# A two-helix minibinder against UPF0122 protein DCS38_05135

The starting design was a 72-residue minibinder whose two helices, joined by a loop, lay along a largely helical surface of UPF0122 protein DCS38_05135 from Eubacteriales. All structures and outcomes here came from prediction rather than measurement, and real binding may differ.

Target sequence: MSKNLEMSLLLDFYGQMLTPKQRDVMELYYYEDLSLAEIAEHENITRQGVHDFIKRSEQILSDLENKLMLAEKFSRLSSSLAEISSIADRICAESGQKSKKIYNDSCRIKEIISITQNFI

Starting binder: SNLPPEEEYEPKKKIIRKNLKEVKAIVEGLIKLVKEMIKDPNASLDKKTGKKILSFLKQILAIVERLLRELA

The predicted pose of the binder on its target:
């Protein structure tokens, strides 16, 4: 079973919609990076049972994202915010010491974007 | 939280919009300042550099305005 960053993101957004057992197994697999065998030992179930738990939970998370699109919306927002910050860096570089106002306001833009990114 | 994920998004959306409006105000003020500096022979900012900065500011403004429409 492949571990990927996309599923970890869906777990961040929708993990509360899983049962406690489903969430525990998924967190062990995606956040703690345990193997199926290690999870099976930890949860006292078979490796096949762990695999089936993970597959069912992945389907639930995927269905939620297909309906709600929250991970996609936040990803697009985060990318756009990063682009704003990158352009503000270019303004800082072009301004240098030629205008303290331009330099300081560009830094303020970066600060606001950083706060916004952390809020997400 | 017992709230559906979509309902958690709406309060965050208002705060994000507020922060983006602040960025918009700063950018609009800088656009005005840079246009004035380009026209002022005593300003420390040469015309070529000023035009580059103005182009970058306009790019930020366009992104911010698009995001505000998307978050409306």
């Amino acid at each position: 079973m492949s571990k990927n960053l996309e599923m970890s993101l869906l777990l961040d957004f929708y993990g509360q919609m899983l049962t406690p057992k489903q969430r525990d197994v998924m967190e062990l697999y995606y956040y703690e990076d345990l193997s199926l065998a290690e999870i099976a030992e930890h949860e006292n179930i078979t490796r096949q049972g762990v695999h089936d738990f993970i597959k069912r939970s992945e389907q639930i998370l995927s269905d939620l994202e297909n309906k709600l699109m929250l991970a996609e919306k936040f990803s697009r927002l985060s990318s756009s915010l990063a682009e704003i910050s990158s352009i503000a860096d270019r303004i800082c570089a072009e301004s240098g010491q030629k205008s303290k106002k331009i330099y300081n306001d560009s830094c303020r833009i970066k600060e606001i974007i950083s706060i916004t990114q952390n809020f997400i | 939280s017992n709230l559906p994920p979509e309902e958690e998004y709406e309060p965050k959306k208002k705060i994000i919009r507020k922060n983006l409006k602040e960025v918009k105000a700063i950018v609009e003020g800088l656009i005005k300042l840079v246009k004035e500096m380009i026209k002022d022979p005593n300003a420390s900012l040469d015309k070529k550099t000023g035009k580059k900065i103005l182009s970058f500011l306009k790019q930020i403004l366009a992104i911010v305005e698009r995001l505000l429409r998307e978050l409306a």

Binder helix 1 ran from target Y14 and F74, past T116, I112 and I109, to I102, presenting I16, V23, I26 and L30 along the way. The loop met target K98. Helix 2 returned across target I91, I87, I84 and L77 with L57, I60, I63 and L67. Each candidate was made from the best design so far, the parent, and compared with it. Mutations always refer to the binder.

## The hydrophobic faces of the helices

I16T, in helix 1, was predicted to bind far worse. The isoleucine had rested against target L77 and T116, whereas the threonine hydrogen-bonded to target E94 in a different pose altogether. A smaller, polar side chain probably could not hold the original hydrophobic site, and the starting design remained the parent.

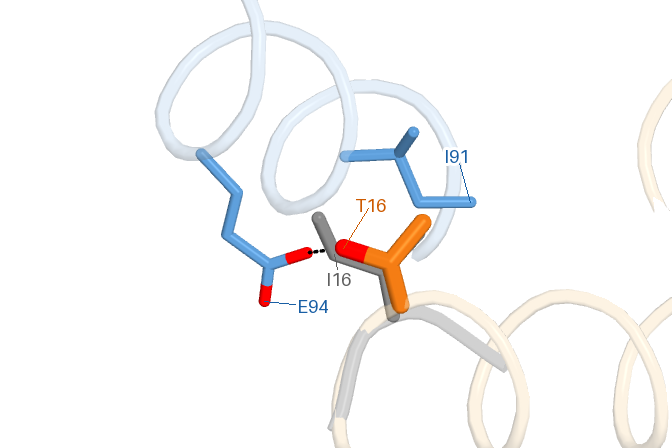
I16T near target I91 and E94, with the old binder laid onto the new pose; the old side chain is gray, the new one orange and target residues blue. Throughout, dashed lines are the polar contacts of just the one model drawn; some don't hold up in repeat predictions, and the text doesn't count them.

With I63Y, in helix 2, predicted affinity was much lower. I63 had lain against target E83 and I84, and after the mutation the model could not place the binder reliably. A tyrosine ring may be too bulky for this spot between helices.

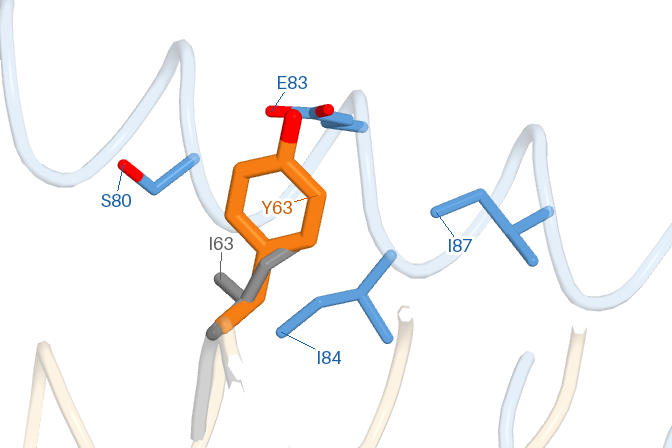
I63Y laid onto the parent's pose, with target S80, E83, I84 and I87.

P5L + N19D + L20T + T49G was far less likely to bind, by the model. In the parent, P5 had touched target Y14 and L70, L20 had grazed L81, and N19 and T49 had hydrogen-bonded to target T116 and K98, respectively. No dependable pose remained. Putting a charge beside target I112 or a glycine in helix 2 could each be costly, but the four mutations could not be separated.

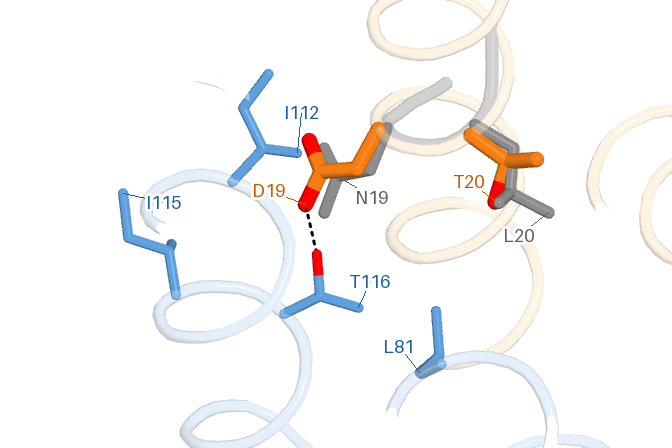
N19D and L20T with target L81, I112, I115 and T116.

I60Y + I63H was predicted to destabilize the complex severely. I60 had nestled among target I84, I87 and A88, with I63 one turn along, and without them the binder's placement became uncertain. As with I63Y, rings with polar atoms seemed a poor substitute for isoleucine, although I60Y was not tested alone.

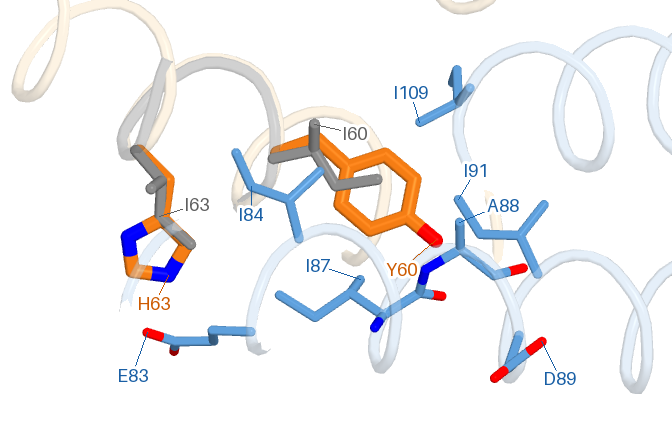
I60Y and I63H laid onto the parent's pose, with target E83, I84, I87, A88, D89, I91 and I109.

## Around target I102 and I109

V34A, late in helix 1, was predicted to bind better and became the parent. The valine had touched target I102, while the alanine made no consistent contact, so the gain did not come from added surface at this position. Alanine favors a helix more than β-branched valine does, and it may also have let neighboring side chains settle more comfortably.

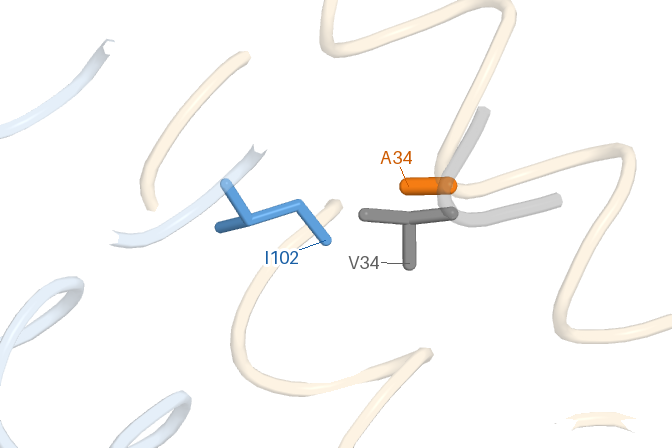
V34A beside target I102.

For E8K + L30Y, predicted affinity was far lower. Position 8 only brushed target Q16 either way. Y30 kept the leucine's contacts with target I102 and D105 and added a hydrogen bond to the I102 backbone. However, binder V23, M37 and I53 lost touch with target I109, S99 and E94, respectively. The large ring may have wedged the surfaces apart, though E8K could have contributed.

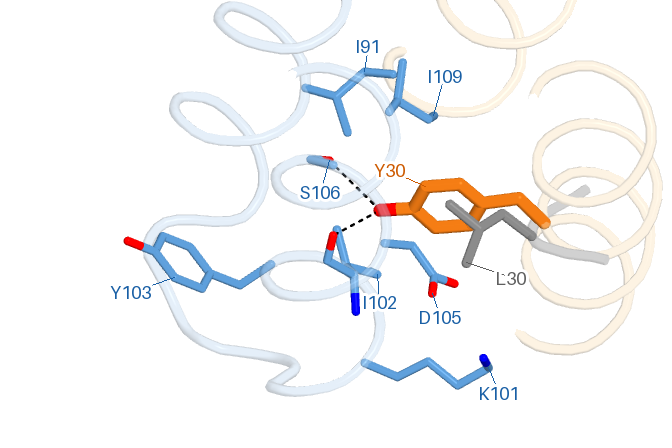
L30Y with target I91, K101, I102, Y103, D105, S106 and I109.

V23T, midway along helix 1, made binding much less likely in the model. The valine had sat against target I109 and I112, and the mutant had no well-defined pose. Threonine is nearly the same shape, so the likely cost was burying a hydroxyl among isoleucines that offer it no partner.

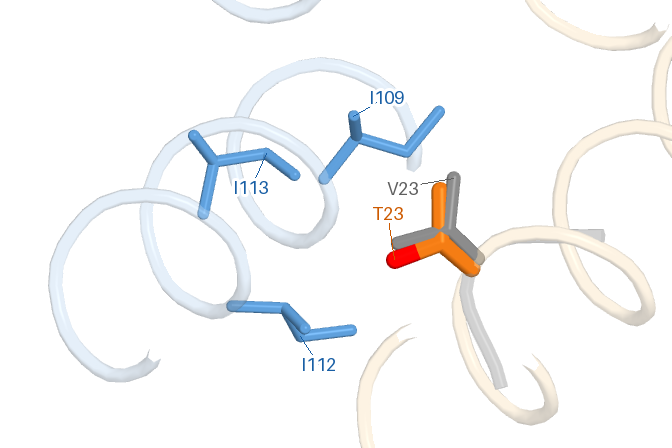
V23T with target I109, I112 and I113.

L57F, in helix 2, was also predicted to bind far worse. The phenylalanine retained the leucine's contact with target I91 and reached I102 too, while binder T49 came away from target E94. In this parent, the extra bulk perhaps displaced the start of helix 2. The V34A design stayed in place.

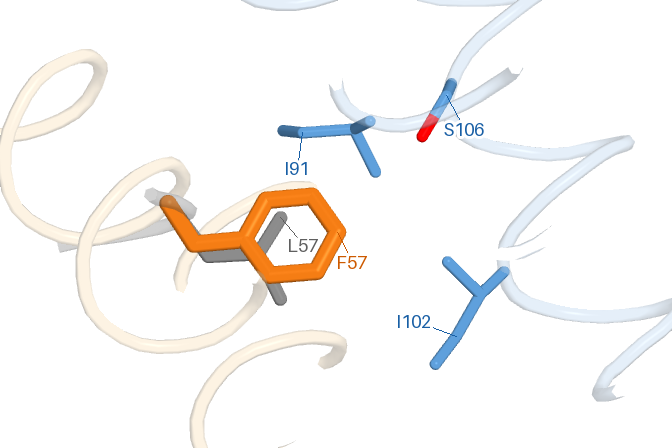
L57F with target I91, I102 and S106.

## Beside target E94

A25G + K52Y was predicted to stabilize the complex and was carried forward. Position 25, in helix 1, had no lasting contact with the target before or after, and position 52, in helix 2, merely skimmed target E94 as either residue. The contacts did not explain this gain.

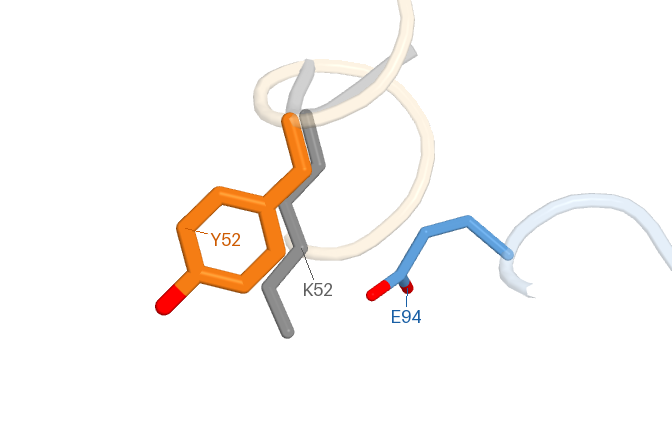
K52Y beside target E94.

Y9F + T49Q left predicted affinity about the same, so the parent was retained. F9 met target F74 just as the tyrosine had. Q49 preserved the threonine's interactions with target E94 and K98 and added a hydrogen bond to the E94 backbone. Some neighboring contacts formed, but the salt bridge from binder D46 to target K98 disappeared. These exchanges at the edge of the interface apparently evened out.

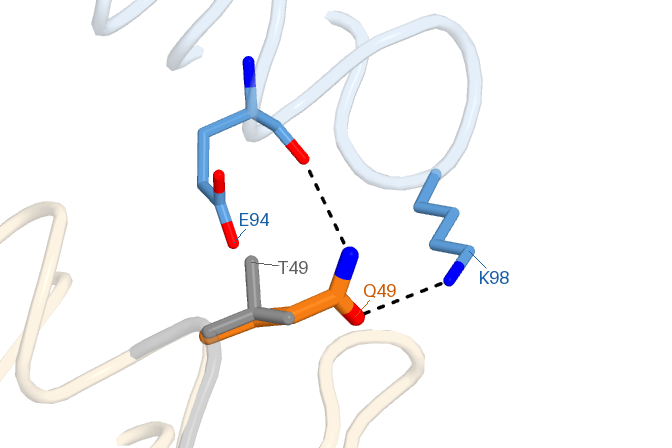
T49Q with target E94 and K98.

With P11I + L33E + Y52K + F56G, predicted affinity was higher, and this candidate became the parent. Position 11 stayed clear of the target, and the restored K52 still only grazed target E94. E33 kept the leucine's contact with target K101 and added I102. G56 gave up most of the phenylalanine's packing against target I87, R90 and I91. Elsewhere, binder K12, L30 and S44 gained contacts with target F74, K101 and K98, respectively, while the D46 salt bridge was lost.

Removing a proline may have steadied helix 1, glutamate may suit the nearby lysine, and losing the ring may have eased crowding. No single mutation could be credited.

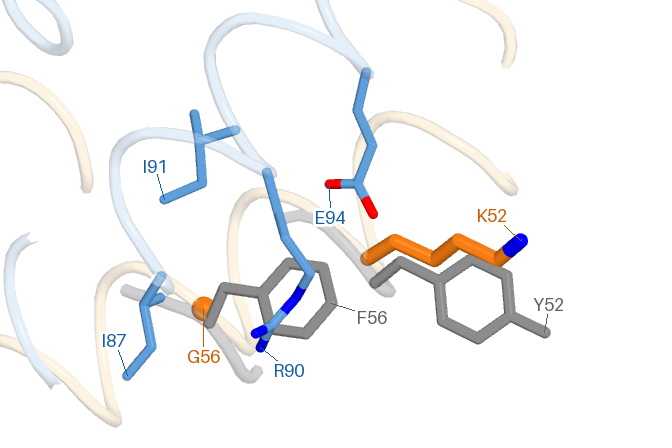
F56G and Y52K with target I87, R90, I91 and E94.

## Along helix 1 and the loop

Y9F + Q59F was predicted to bind about as well as the parent and was not kept. F9 maintained the tyrosine's contacts with target L70 and F74, again suggesting that the hydroxyl was dispensable. In helix 2, Q59 had been at the fringe of target I87 and R90, whereas F59 leaned on E83 and I87. That added packing brought no evident benefit.

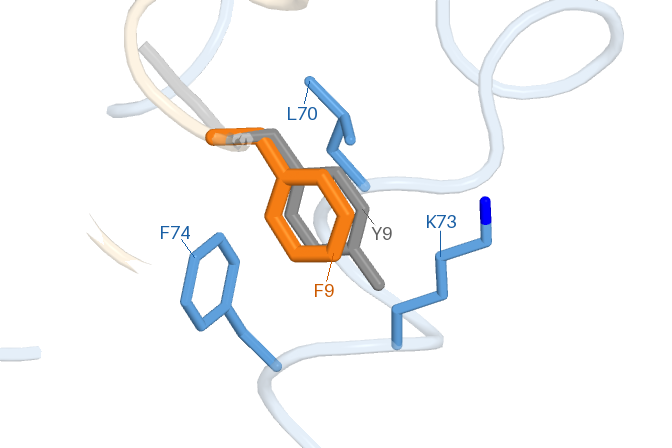
Y9F with target L70, K73 and F74.

E33P + L45G had no clear effect on predicted stability. Proline still touched target K101 and I102, while the glycine in the loop largely let go of target K98. Binder D46 and T49 took up polar interactions with that lysine as S44 lost its own, and binder K52 paired with target E94. The region seemed able to trade one set of contacts for another.

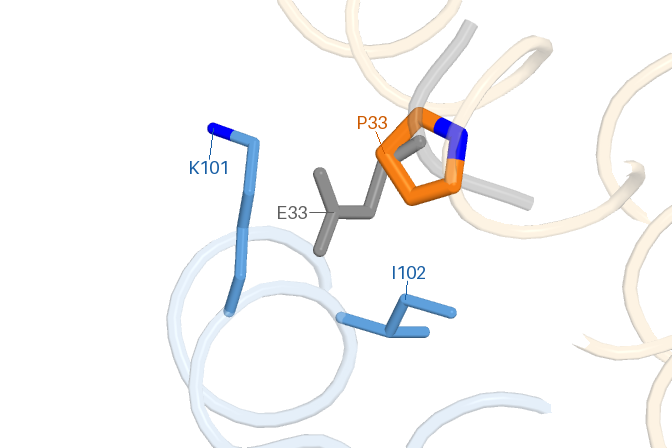
E33P with target K101 and I102.

S44I, in the loop, was predicted to bind worse. Isoleucine still lay against target K98 but lost the serine's hydrogen bond to its backbone, and binder M37 shifted from target S99 to I102. Since the previous candidate had lost that bond without penalty, the cost here may have come from the larger, greasy side chain, or from losing the bond without replacement.

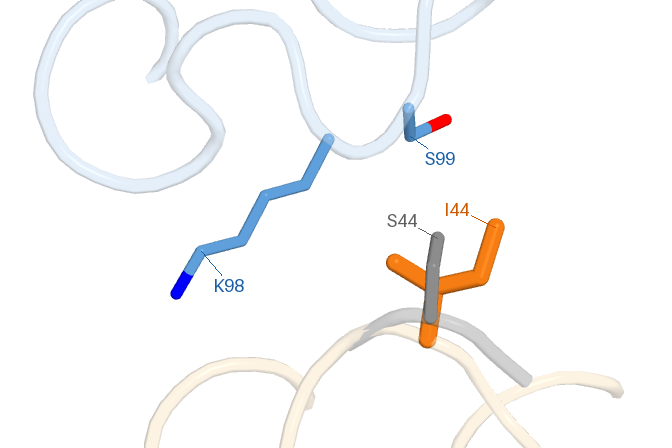
S44I with target K98 and S99.

E22D, in helix 1, left the binder about as likely to bind, by the model. The shorter aspartate lost the salt bridge to target R108 and most of the contact with I112, while binder V27 gained a contact with target I109. The salt bridge probably contributed little, as is common for ion pairs near solvent. The parent was unchanged.

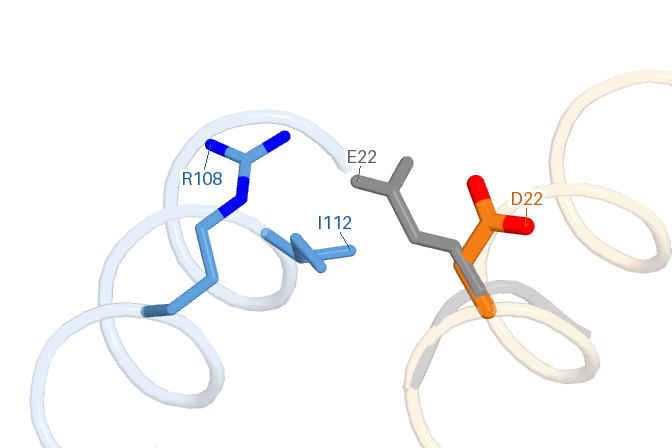
E22D with target R108 and I112.

## The surface from target I91 to I102

For L3M + E6R + I53T + L57F, predicted affinity was essentially unchanged. Near the binder's N-terminus, M3 made a backbone hydrogen bond to target Q16, and R6 drew away from target L68. T53 exchanged the isoleucine's packing against target I91, E94, S95 and I102 for a hydrogen bond to S95. F57 again spanned target I91 and I102, this time without the large penalty. The smaller T53, or the G56 now in the parent, may have made room for the ring.

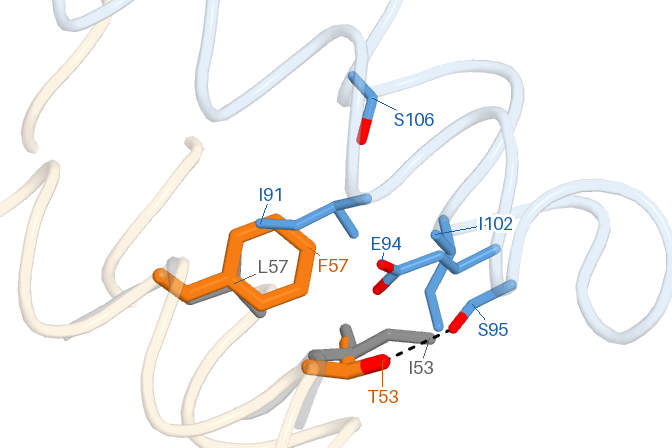
I53T and L57F with target I91, E94, S95, I102 and S106.

E33L + A34V, which restored two original residues, was predicted to destabilize the complex. V34 regained target I102, while L33 touched only K101. Binder L30, M37 and S44 lost contacts with target K101, S99 and K98, respectively, although D46 and T49 gained polar links to K98. The result agreed with the earlier preference for alanine at position 34.

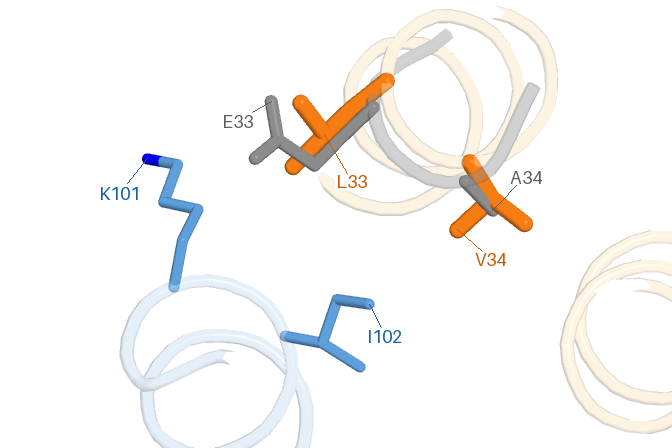
E33L and A34V with target K101 and I102.

E33L + G56D was predicted to bind much like the parent. L33 again lost target I102. Unlike glycine, D56 pressed against target I87 and I91 and formed a salt bridge with R90, but it also sat near the like-charged E94, so attraction and repulsion may have cancelled. That E33L was tolerated here pointed toward A34V as the liability in the previous candidate.

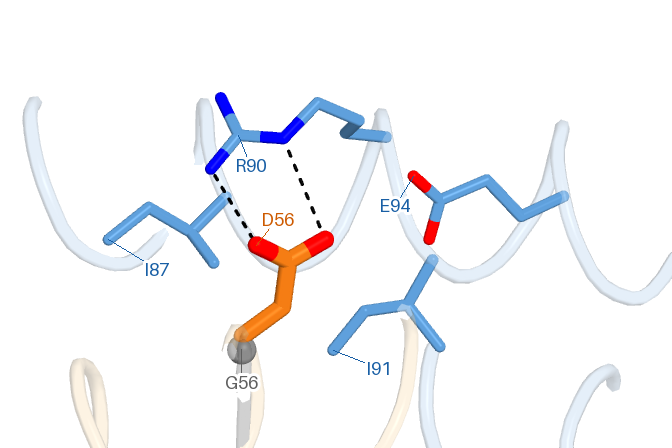
G56D with target I87, R90, I91 and E94.

Y9W + L30Q made little difference to predicted affinity and was not adopted. The tryptophan covered target L70 and F74 as before and extended to K73. Q30 gave up the leucine's packing against target K101 and I102, stayed against D105, and hydrogen-bonded to S106 and the I102 backbone. Tyrosine had made that same backbone bond, so the difference between them may lie in glutamine's slimmer, more flexible shape.

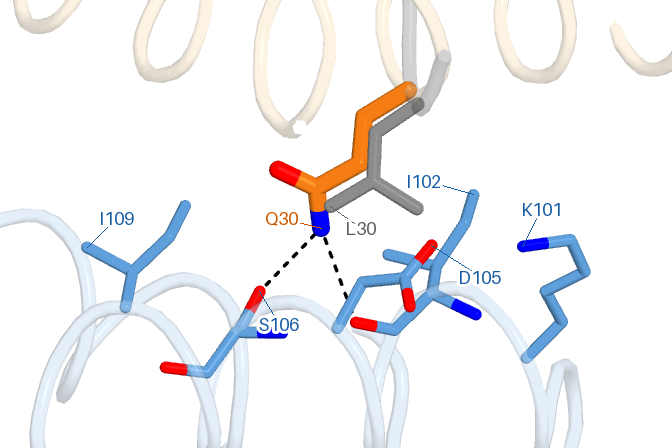
L30Q with target K101, I102, D105, S106 and I109.

## The complex as a whole

The best design came from the P11I + L33E + Y52K + F56G candidate. Relative to the start it carried P11I + A25G + L33E + V34A + F56G, with position 52 back at lysine. It was predicted to bind far better than the starting design, and its interface was modelled with confidence.

Final binder: SNLPPEEEYEIKKKIIRKNLKEVKGIVEGLIKEAKEMIKDPNASLDKKTGKKILSGLKQILAIVERLLRELA

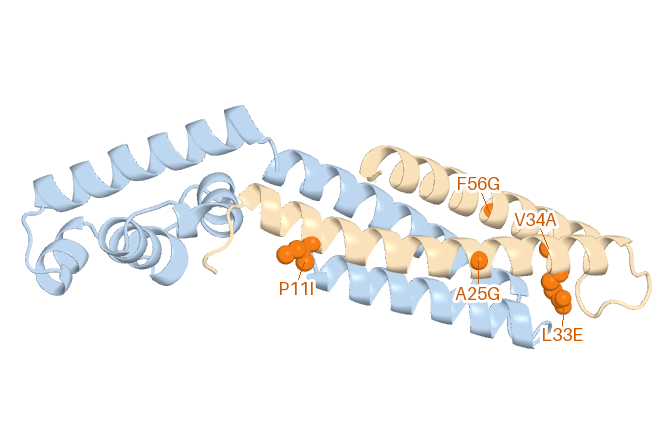
The whole final complex, with the target pale blue, the binder pale orange and side chains that differ from the start shown as orange spheres.

## What this target wants

The predictions favored an aliphatic core: binder I16 against target L77 and T116, V23 against I109 and I112, and I60 and I63 around I84. Threonine at 16 or 23, and rings at 63, alone or together with 60, carried large predicted penalties. Binder I26 and L67, never mutated, completed this core, and N19 kept its hydrogen bond to target T116.

Near target I91 and I102, modest size was favored: alanine over valine at binder position 34, leucine or glutamine at 30, and leucine at 57 unless smaller neighbors accompanied a ring. Glycine or aspartate served at 56. In the loop, serine was preferred to isoleucine at 44. The edges were more permissive, accepting any of the aromatic residues tried at 9 and either acid at 22.

Overall, the model favored preserving the hydrophobic core and avoiding buried hydroxyls or extra bulk, while added hydrogen bonds and salt bridges brought no reliable gain in predicted affinity.